A glutamate at the start of a target helix sat in the middle of the binding site, with a largely hydrophobic pocket on one side and more acidic residues on another. The target was a SnoaL-like domain-containing protein, and the binder a helical minibinder of 67 residues. All structures and binding outcomes here are predictions, with no experimental measurements behind them.

Target sequence: MTGDERTADVEPALRSYGVSVESIDGDDPLDLTYMTAFPGREIHRGEIGRALNALIDRAEADEWDPVRVEGTVVRSPGDVLGTWHAEAEWFEELIRYEISETEFSSRVLETVTHEADAGADPGDSPDDATAGETEPEGDR

Starting binder: SFREALRRIFEEYGVFKLVDILSEIIVKEIIRRNPELGFSEEDIFEIRRSVRRILRRALFDLEEALQ

Co-folded model of the target and the binder:
């Protein structure tokens, strides 16, 4: 009963808030992967908000102890749109009314990274696709 | 139309900011209307927590319905 209820319990809540969970892994950090209902070039901010709300709601009910959440947004299996994260203390501060809802959401949105923008500049790879890459050193 | 005005408000502010704005209005009104209850700081915290939770759920549902 007391064990790892945090991971098992959050998936139904996320789904009830409209988040299409693909997987949840770990318990600190919580690694959430979900499929967006809005497949485009940018992560849908409303979907992030619904995921956050599901977690906030459980934390306020003392059914989830906040941990760092790492969100991965996919268009389909294997097609990553981007990532975001929220720190455990941001949830805790929000619940204690030490930060506003606006500040909480702003912090999370500032972490959003789109896959197209990840990896930064490695030199000559931008104009030639994956087939011509000479060194697999973690470049984009 | 009223629906279009609501869509613009959600686009401009976002749900979390609307929760800040609306929860403060609602909580202040609850306290103002019930002075005889003598709300403690703990009472006000719980009222605000409940109002915020209700607003977040309702506003995200509304935002989705307007999409």
């Amino acid at each position: 009963m007391t064990g790892d209820e945090r991971t098992a319990d959050v998936e139904p809540a996320l789904r009830s808030y409209g988040v299409s969970v693909e997987s949840i892994d770990g318990d600190d950090p919580l690694d959430l992967t979900y499929m967006t209902a809005f497949p485009g070039r940018e992560i849908h901010r409303g979907e992030i908000g619904r995921a956050l709300n599901a977690l906030i709601d459980r934390a306020e009910a003392d059914e989830w102890d906040p941990v760092r959440v790492e969100g991965t947004v996919v268009r389909s299996p294997g097609d990553v749109l981007g990532t975001w994260h929220a720190e455990a203390e941001w949830f805790e501060e929000l619940i204690r009314y030490e930060i506003s809802e606006t500040e909480f959401s702003s912090r999370v949105l500032e972490t959003v990274t789109h896959e197209a923008d990840a990896g930064a500049d490695p030199g000559d790879s931008p104009d030639d696709a994956t087939a011509g890459e000479t060194e697999p050193e973690g470049d984009r | 139309s009223f629906r279009e005005a609501l869509r613009r408000i959600f686009e401009e502010y976002g749900v979390f900011k609307l929760v800040d704005i609306l929860s403060e209005i609602i909580v202040k009104e609850i306290i103002r209307r019930n002075p005889e209850l003598g709300f403690s700081e703990e009472d006000i915290f719980e009222i605000r927590r409940s109002v915020r939770r209700i607003l977040r759920r309702a506003l995200f549902d509304l935002e989705e319905a307007l999409q």

That glutamate was target E101. From binder helix 2, V19 lay against it, D20 hydrogen-bonded to its backbone, and F16 filled the neighboring pocket. Binder helix 3 presented R52, R53 and R56 to an acidic patch formed by target D57, E60 and E101.

The first mutant, E63W, replaced a helix 3 glutamate that only grazed target G46. Predicted binding was sharply reduced, and the binder could not be placed reliably. The indole may have found no room in this setting.

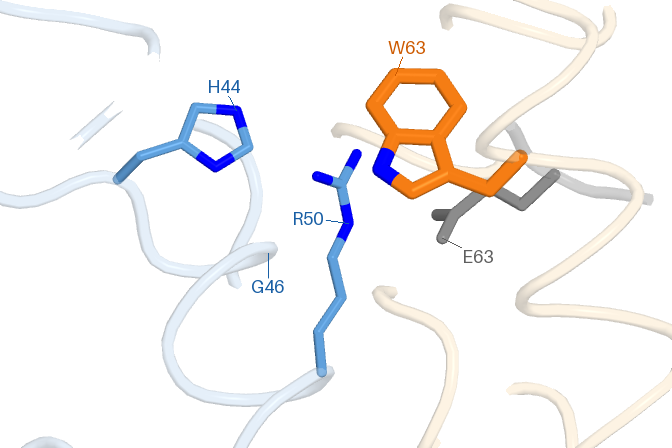
Binder E63W near target H44, G46 and R50, with the old side chain gray, the new one orange and target residues blue. Only one of the repeated predictions is pictured each time, with dashes for its possible hydrogen bonds; a bond that most other predictions lack is treated as absent in the text.

D20N, F45L and E64W were combined on the starting design. Binder D20 had hydrogen-bonded to target E101 and T102, F45 had rested on target R96, and E64 had brushed target R50. The calculation strongly disfavored this mutant. It gave no dependable complex, and the three effects could not be separated.

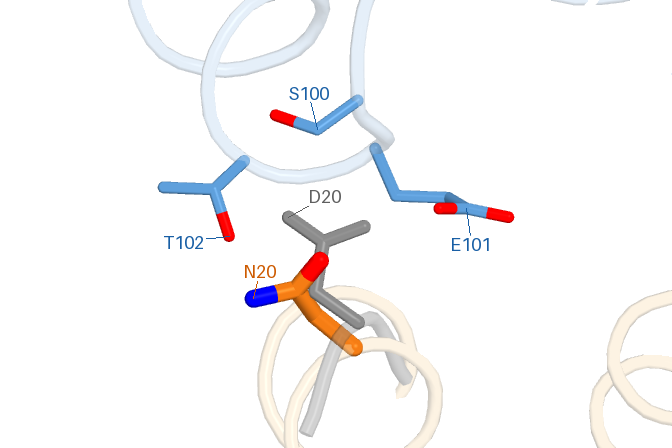
Binder D20N beside target S100, E101 and T102.

F45V, R53L and R57A altered helix 3 residues that had, respectively, touched target R96, formed a salt bridge with target D57 and leaned on target Y17. The mutant underperformed the start in silico. Binder V45 and A57 made no lasting contact, L53 only skimmed target D57 and E60, and binder R52 lost its bridge to E60. A new bridge from binder R56 to D57 apparently did not compensate.

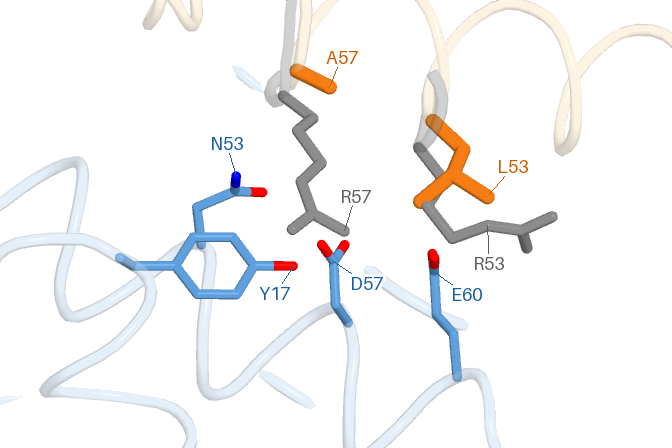
Binder R53L and R57A with target Y17, N53, D57 and E60.

E63S put a small polar residue where the glutamate had grazed target G46. Predicted binding was reduced. The serine held no contact, and although binder R57 and F60 gained interactions with target Y17, binder R52 and R56 lost polar ones. The cost may have come from this shift along the helix.

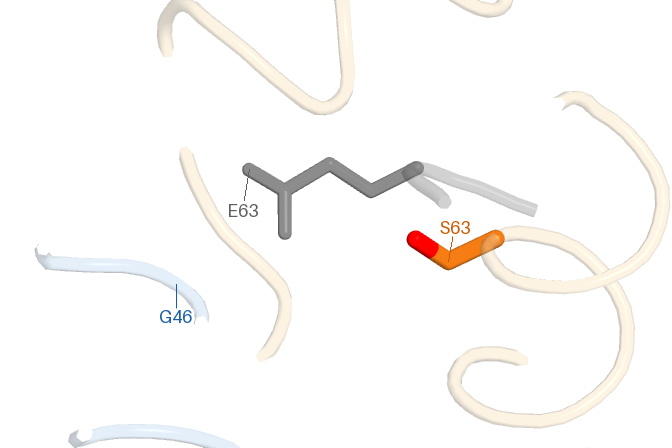
Binder E63S next to target G46.

Next, E63W was joined by R52E and F60Y. Binder R52 had paired with target E60 and E101, while F60 had covered target G49, R50 and N53. This was a much poorer predicted binder, with no trustworthy placement. Repulsion between the new glutamate and the acidic patch was plausible, but E63W alone had already been as damaging.

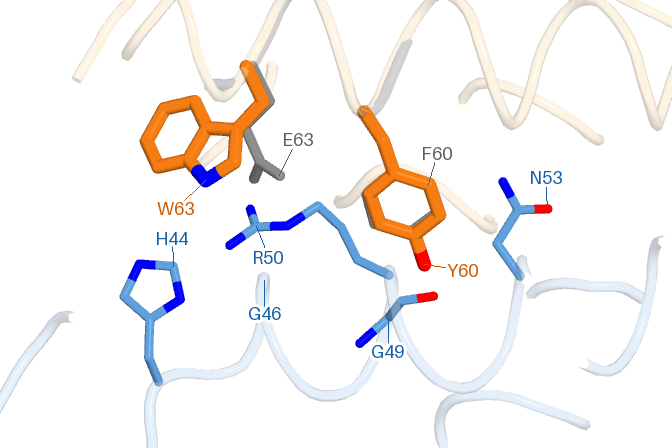
Binder F60Y and E63W, overlaid on the earlier pose, with target H44, G46, G49, R50 and N53.

R48M, R53A and R56E replaced three binder arginines. R48 had lain against target Y97, R53 had paired with target D57, and R56 had bridged to target E60 and E101. The modelled interface deteriorated severely, leaving no credible arrangement. Removing positive charge and adding an acid probably spoiled the match to this negative surface.

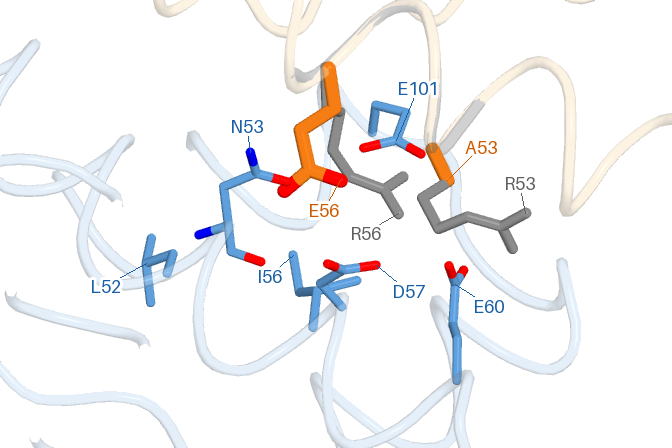
Binder R56E and R53A, overlaid on the earlier pose, facing target N53, I56, D57, E60 and E101.

D20L and R57N changed the aspartate bonded to target E101 and T102 and the arginine resting on target Y17. Predicted binding fell steeply, and no reliable complex emerged. A leucine side chain cannot accept hydrogen bonds, which offered a likely explanation, though R57N may have contributed.

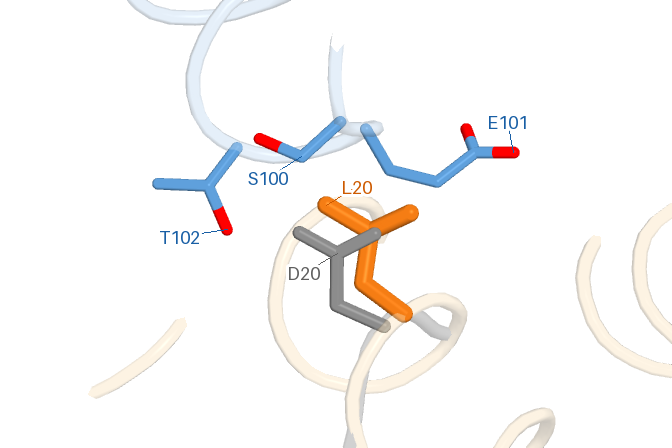
Binder D20L, overlaid on the earlier pose, beside target S100, E101 and T102.

F16L was paired with R49F. Binder F16 had sat among target G49, L52, I56, E101, F104 and S105, and binder R49 had hydrogen-bonded to the backbone of target E60. The pair was heavily disfavored by the calculation, and its position on the target was uncertain. An underfilled pocket, a lost hydrogen bond or both could have been responsible.

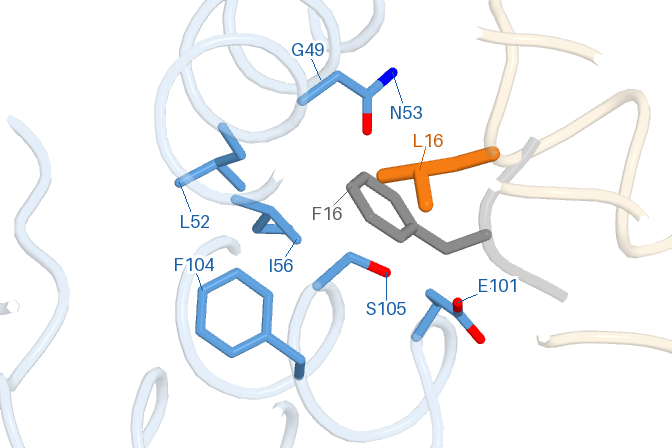
Binder F16L among target G49, L52, I56, F104 and S105.

D20N was then made alone, turning the carboxylate held by target E101 and T102 into an amide. It underperformed badly in silico, with no dependable binding mode. Since the two side chains are nearly the same size, charge and hydrogen bonding probably mattered. Backbone NH groups exposed at the start of a helix suit a negative acceptor better than a neutral amide.

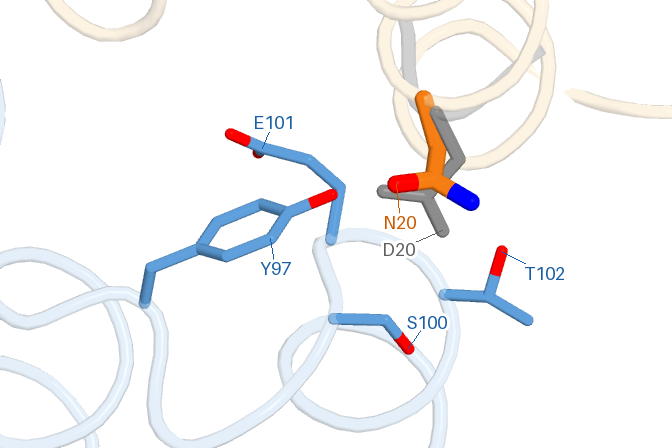
Binder D20N, overlaid on the earlier pose, with target Y97, S100, E101 and T102.

L59F enlarged a helix 3 residue that had no persistent contact with the target. Predicted binding improved, and this became the best design so far. F59 also stayed off the target, but binder F16 gained contact with target N53 and binder R56 bridged to target D57, while binder E24 and R52 lost polar contacts. Altered packing within the binder may have adjusted the helices, though the contacts did not clearly explain the gain.

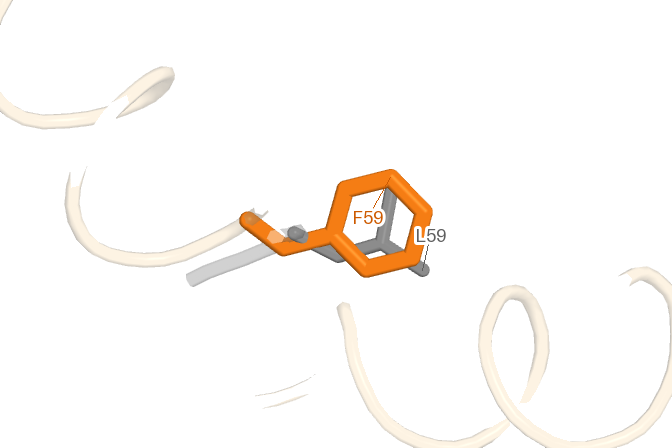
Binder L59F, with no target residue near enough to draw.

E63W was tried on the L59F design, where binder E63 now formed a salt bridge with target R50. The result was a far poorer predicted binder that could not be positioned with confidence. Tryptophan necessarily gave up the bridge and apparently found nothing to replace it here.

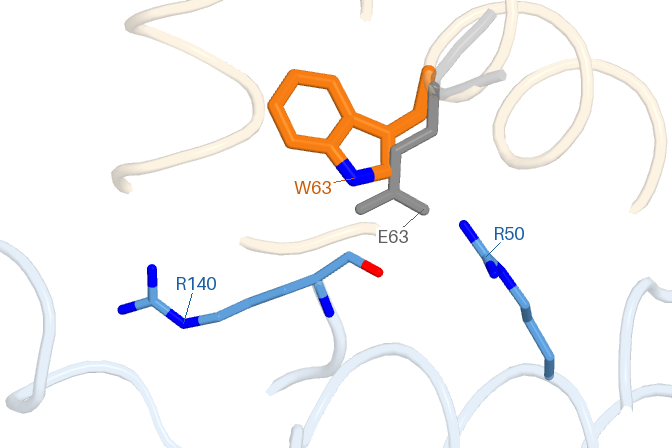
Binder E63W with target R50 and R140.

Y13L and V19I changed a binder loop tyrosine without stable target contacts and the helix 2 valine lying against target E101. The calculation favored the pair, and both were carried forward with L59F. I19 still touched E101, and L13 remained unengaged. Isoleucine may have fitted more snugly, but the unchanged contacts did not show which mutation helped.

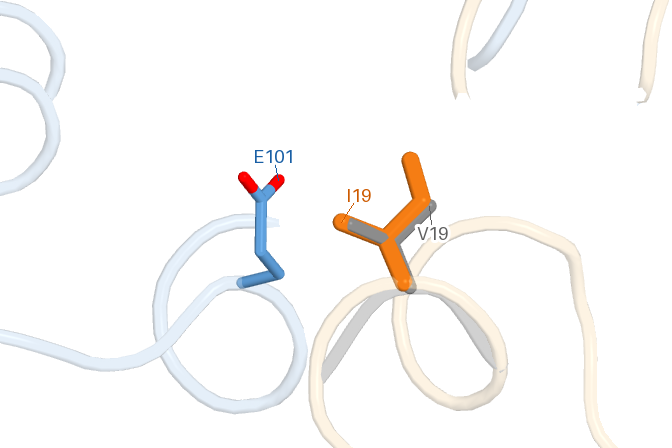
Binder V19I against target E101.

R48D, R56E and E64D followed. In the best design so far, binder R48 touched target Y97, R56 bridged to target D57 and E60, and E64 paired with target R50. Predicted binding was greatly reduced, with no convincing complex. Two charge reversals near the acidic patch were the likeliest cause.

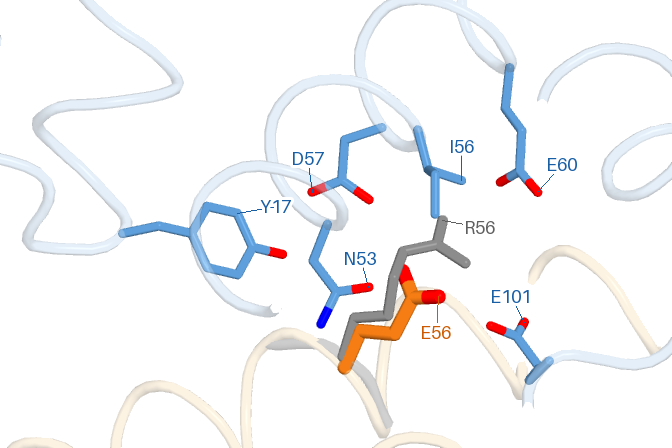
Binder R56E, overlaid on the earlier pose, near target N53, I56, D57, E60 and E101.

V15E, F60N and E63W were introduced together. Binder V15 had brushed target N53, F60 had lain on target Y17, G18 and R50, and E63 had paired with R50. The modelled interface improved, and all three mutations joined the best design so far.

Binder E15 now formed a salt bridge with target R50 and a hydrogen bond with target N53. Binder N60 hydrogen-bonded to target R50 and the backbone of S16, while W63 settled against target F38, H44, G46, E47 and R50. Binder L13 also reached target R45, S105 and L109, although binder E64 lost its bridge to R50. The previously disfavored tryptophan thus seemed to depend on its neighbors. Perhaps E15 took over pairing with R50 while the smaller N60 made room, but no mutant isolated either effect.

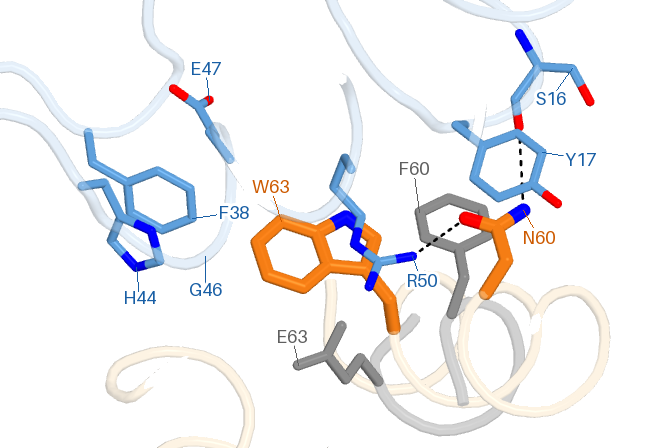
Binder F60N and E63W with target S16, Y17, F38, H44, G46, E47 and R50.

I19V and N60F restored two starting residues, replacing the isoleucine on target E101 and the asparagine bonded to target S16 and R50. The mutant underperformed in silico. V19 kept its contact and F60 spread over target S16, Y17, G18 and R50, but binder E15 lost its bonds to R50 and N53. The ring may have disrupted that polar network, with an unknown contribution from I19V.

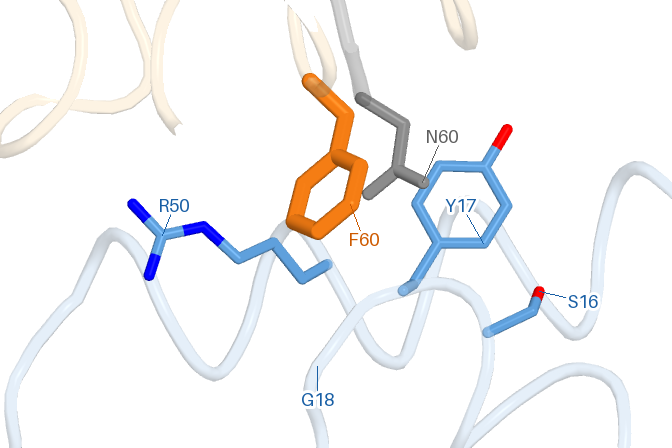
Binder N60F beside target S16, Y17, G18 and R50.

K17R and R56S came next. Binder K17 had only skimmed target T102, whereas R56 had hydrogen-bonded to target N53, lain on I56 and bridged to E60 and E101. Predicted binding dropped markedly. R17 stayed peripheral, and S56 made only glancing contact with target Y17 and N53. Serine's lack of reach and charge probably accounted for most of the loss.

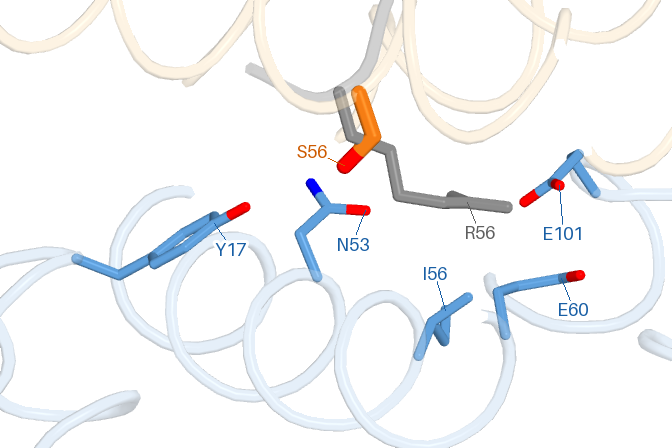
Binder R56S with target Y17, N53, I56, E60 and E101.

R56Q changed only that arginine, with its links to target N53, I56, E60 and E101. The calculation strongly disfavored it and gave no reliable placement. Even a fairly long hydrogen-bonding side chain was no substitute, which suggested that the positive charge and full reach of arginine mattered.

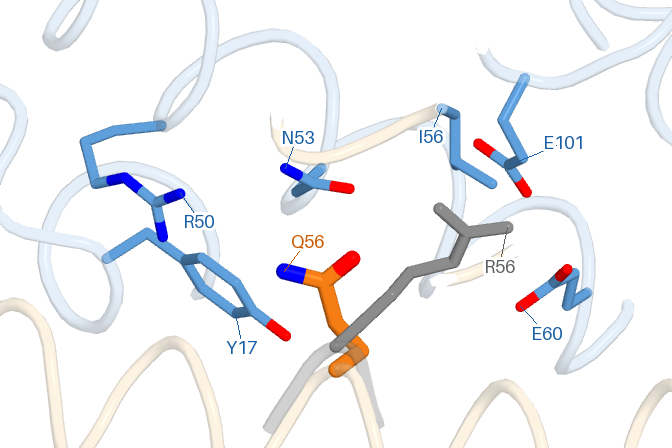
Binder R56Q, overlaid on the earlier pose, near target N53, I56, E60 and E101.

I19V and F45R altered residues resting on target E101 and Y97, respectively. This mutant was a poorer predicted binder than the best design so far. Both new side chains kept those partners, but binder R53 lost contact with target E60, and binder R56 lost its hydrogen bond to target N53. Looser packing at either mutated position might have shifted helix 3.

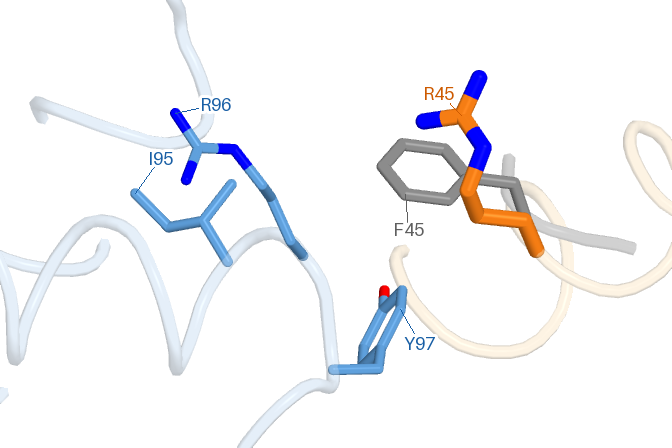
Binder F45R beside target I95, R96 and Y97.

I19V was also combined with R52S, replacing the isoleucine on target E101 and an arginine that lay along target Y97 and paired with E101. The modelled interface deteriorated. V19 still met E101, but S52 scarcely reached Y97, and target D57 switched its salt bridge from binder R53 to R56. Losing the arginine was a plausible cause, although I19V was never tested alone.

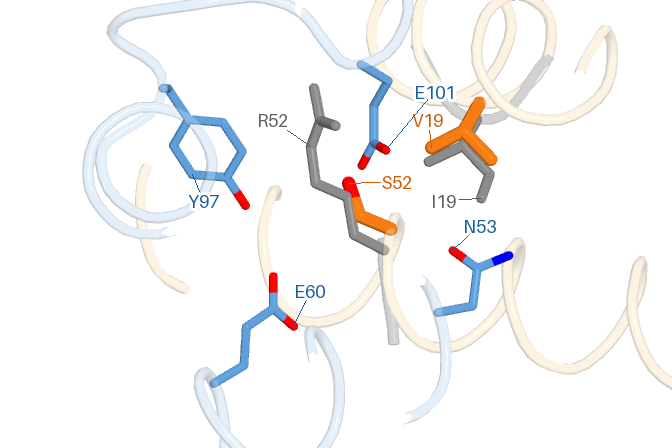
Binder R52S and I19V with target N53, E60, Y97 and E101.

The best design overall carried Y13L, V15E, V19I, L59F, F60N and E63W. It far outperformed the start in silico, and its interface was modelled with confidence.

Final binder: SFREALRRIFEELGEFKLIDILSEIIVKEIIRRNPELGFSEEDIFEIRRSVRRILRRAFNDLWEALQ

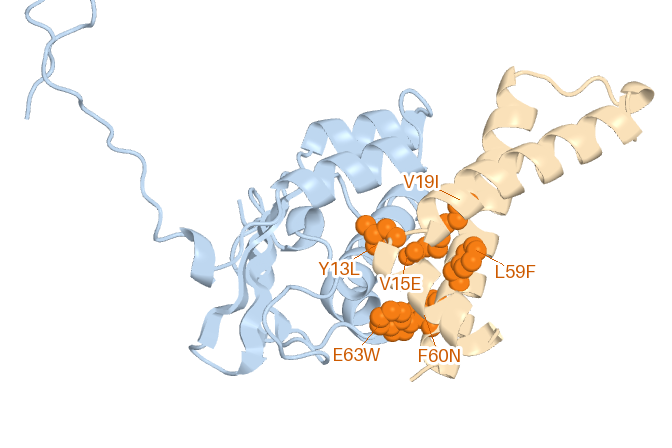
The final complex, with the target pale blue, the binder pale orange and side chains that differ from the start as orange spheres.

The predictions favored a binder with aspartate at position 20 to cap the target helix at E101 and T102, and arginine at 56 to span target N53, I56, E60 and E101. Single mutations supported both choices. Contacts and combined mutations also pointed to phenylalanine at 16 for the pocket around target L52 and F104, and to arginines at 48, 49, 52 and 53 along target Y97 and the acidic patch. Around target R50, the preferred arrangement was binder E15, N60 and W63 as a set. Binder L13, I19 and F45 supplied hydrophobic contacts of unresolved individual value, and F59 helped without a lasting target contact.

The calculations argued against neutral replacements at binder position 20, against short or acidic side chains facing the target's acidic patch, and against tryptophan at 63 without the accompanying polar partners for target R50.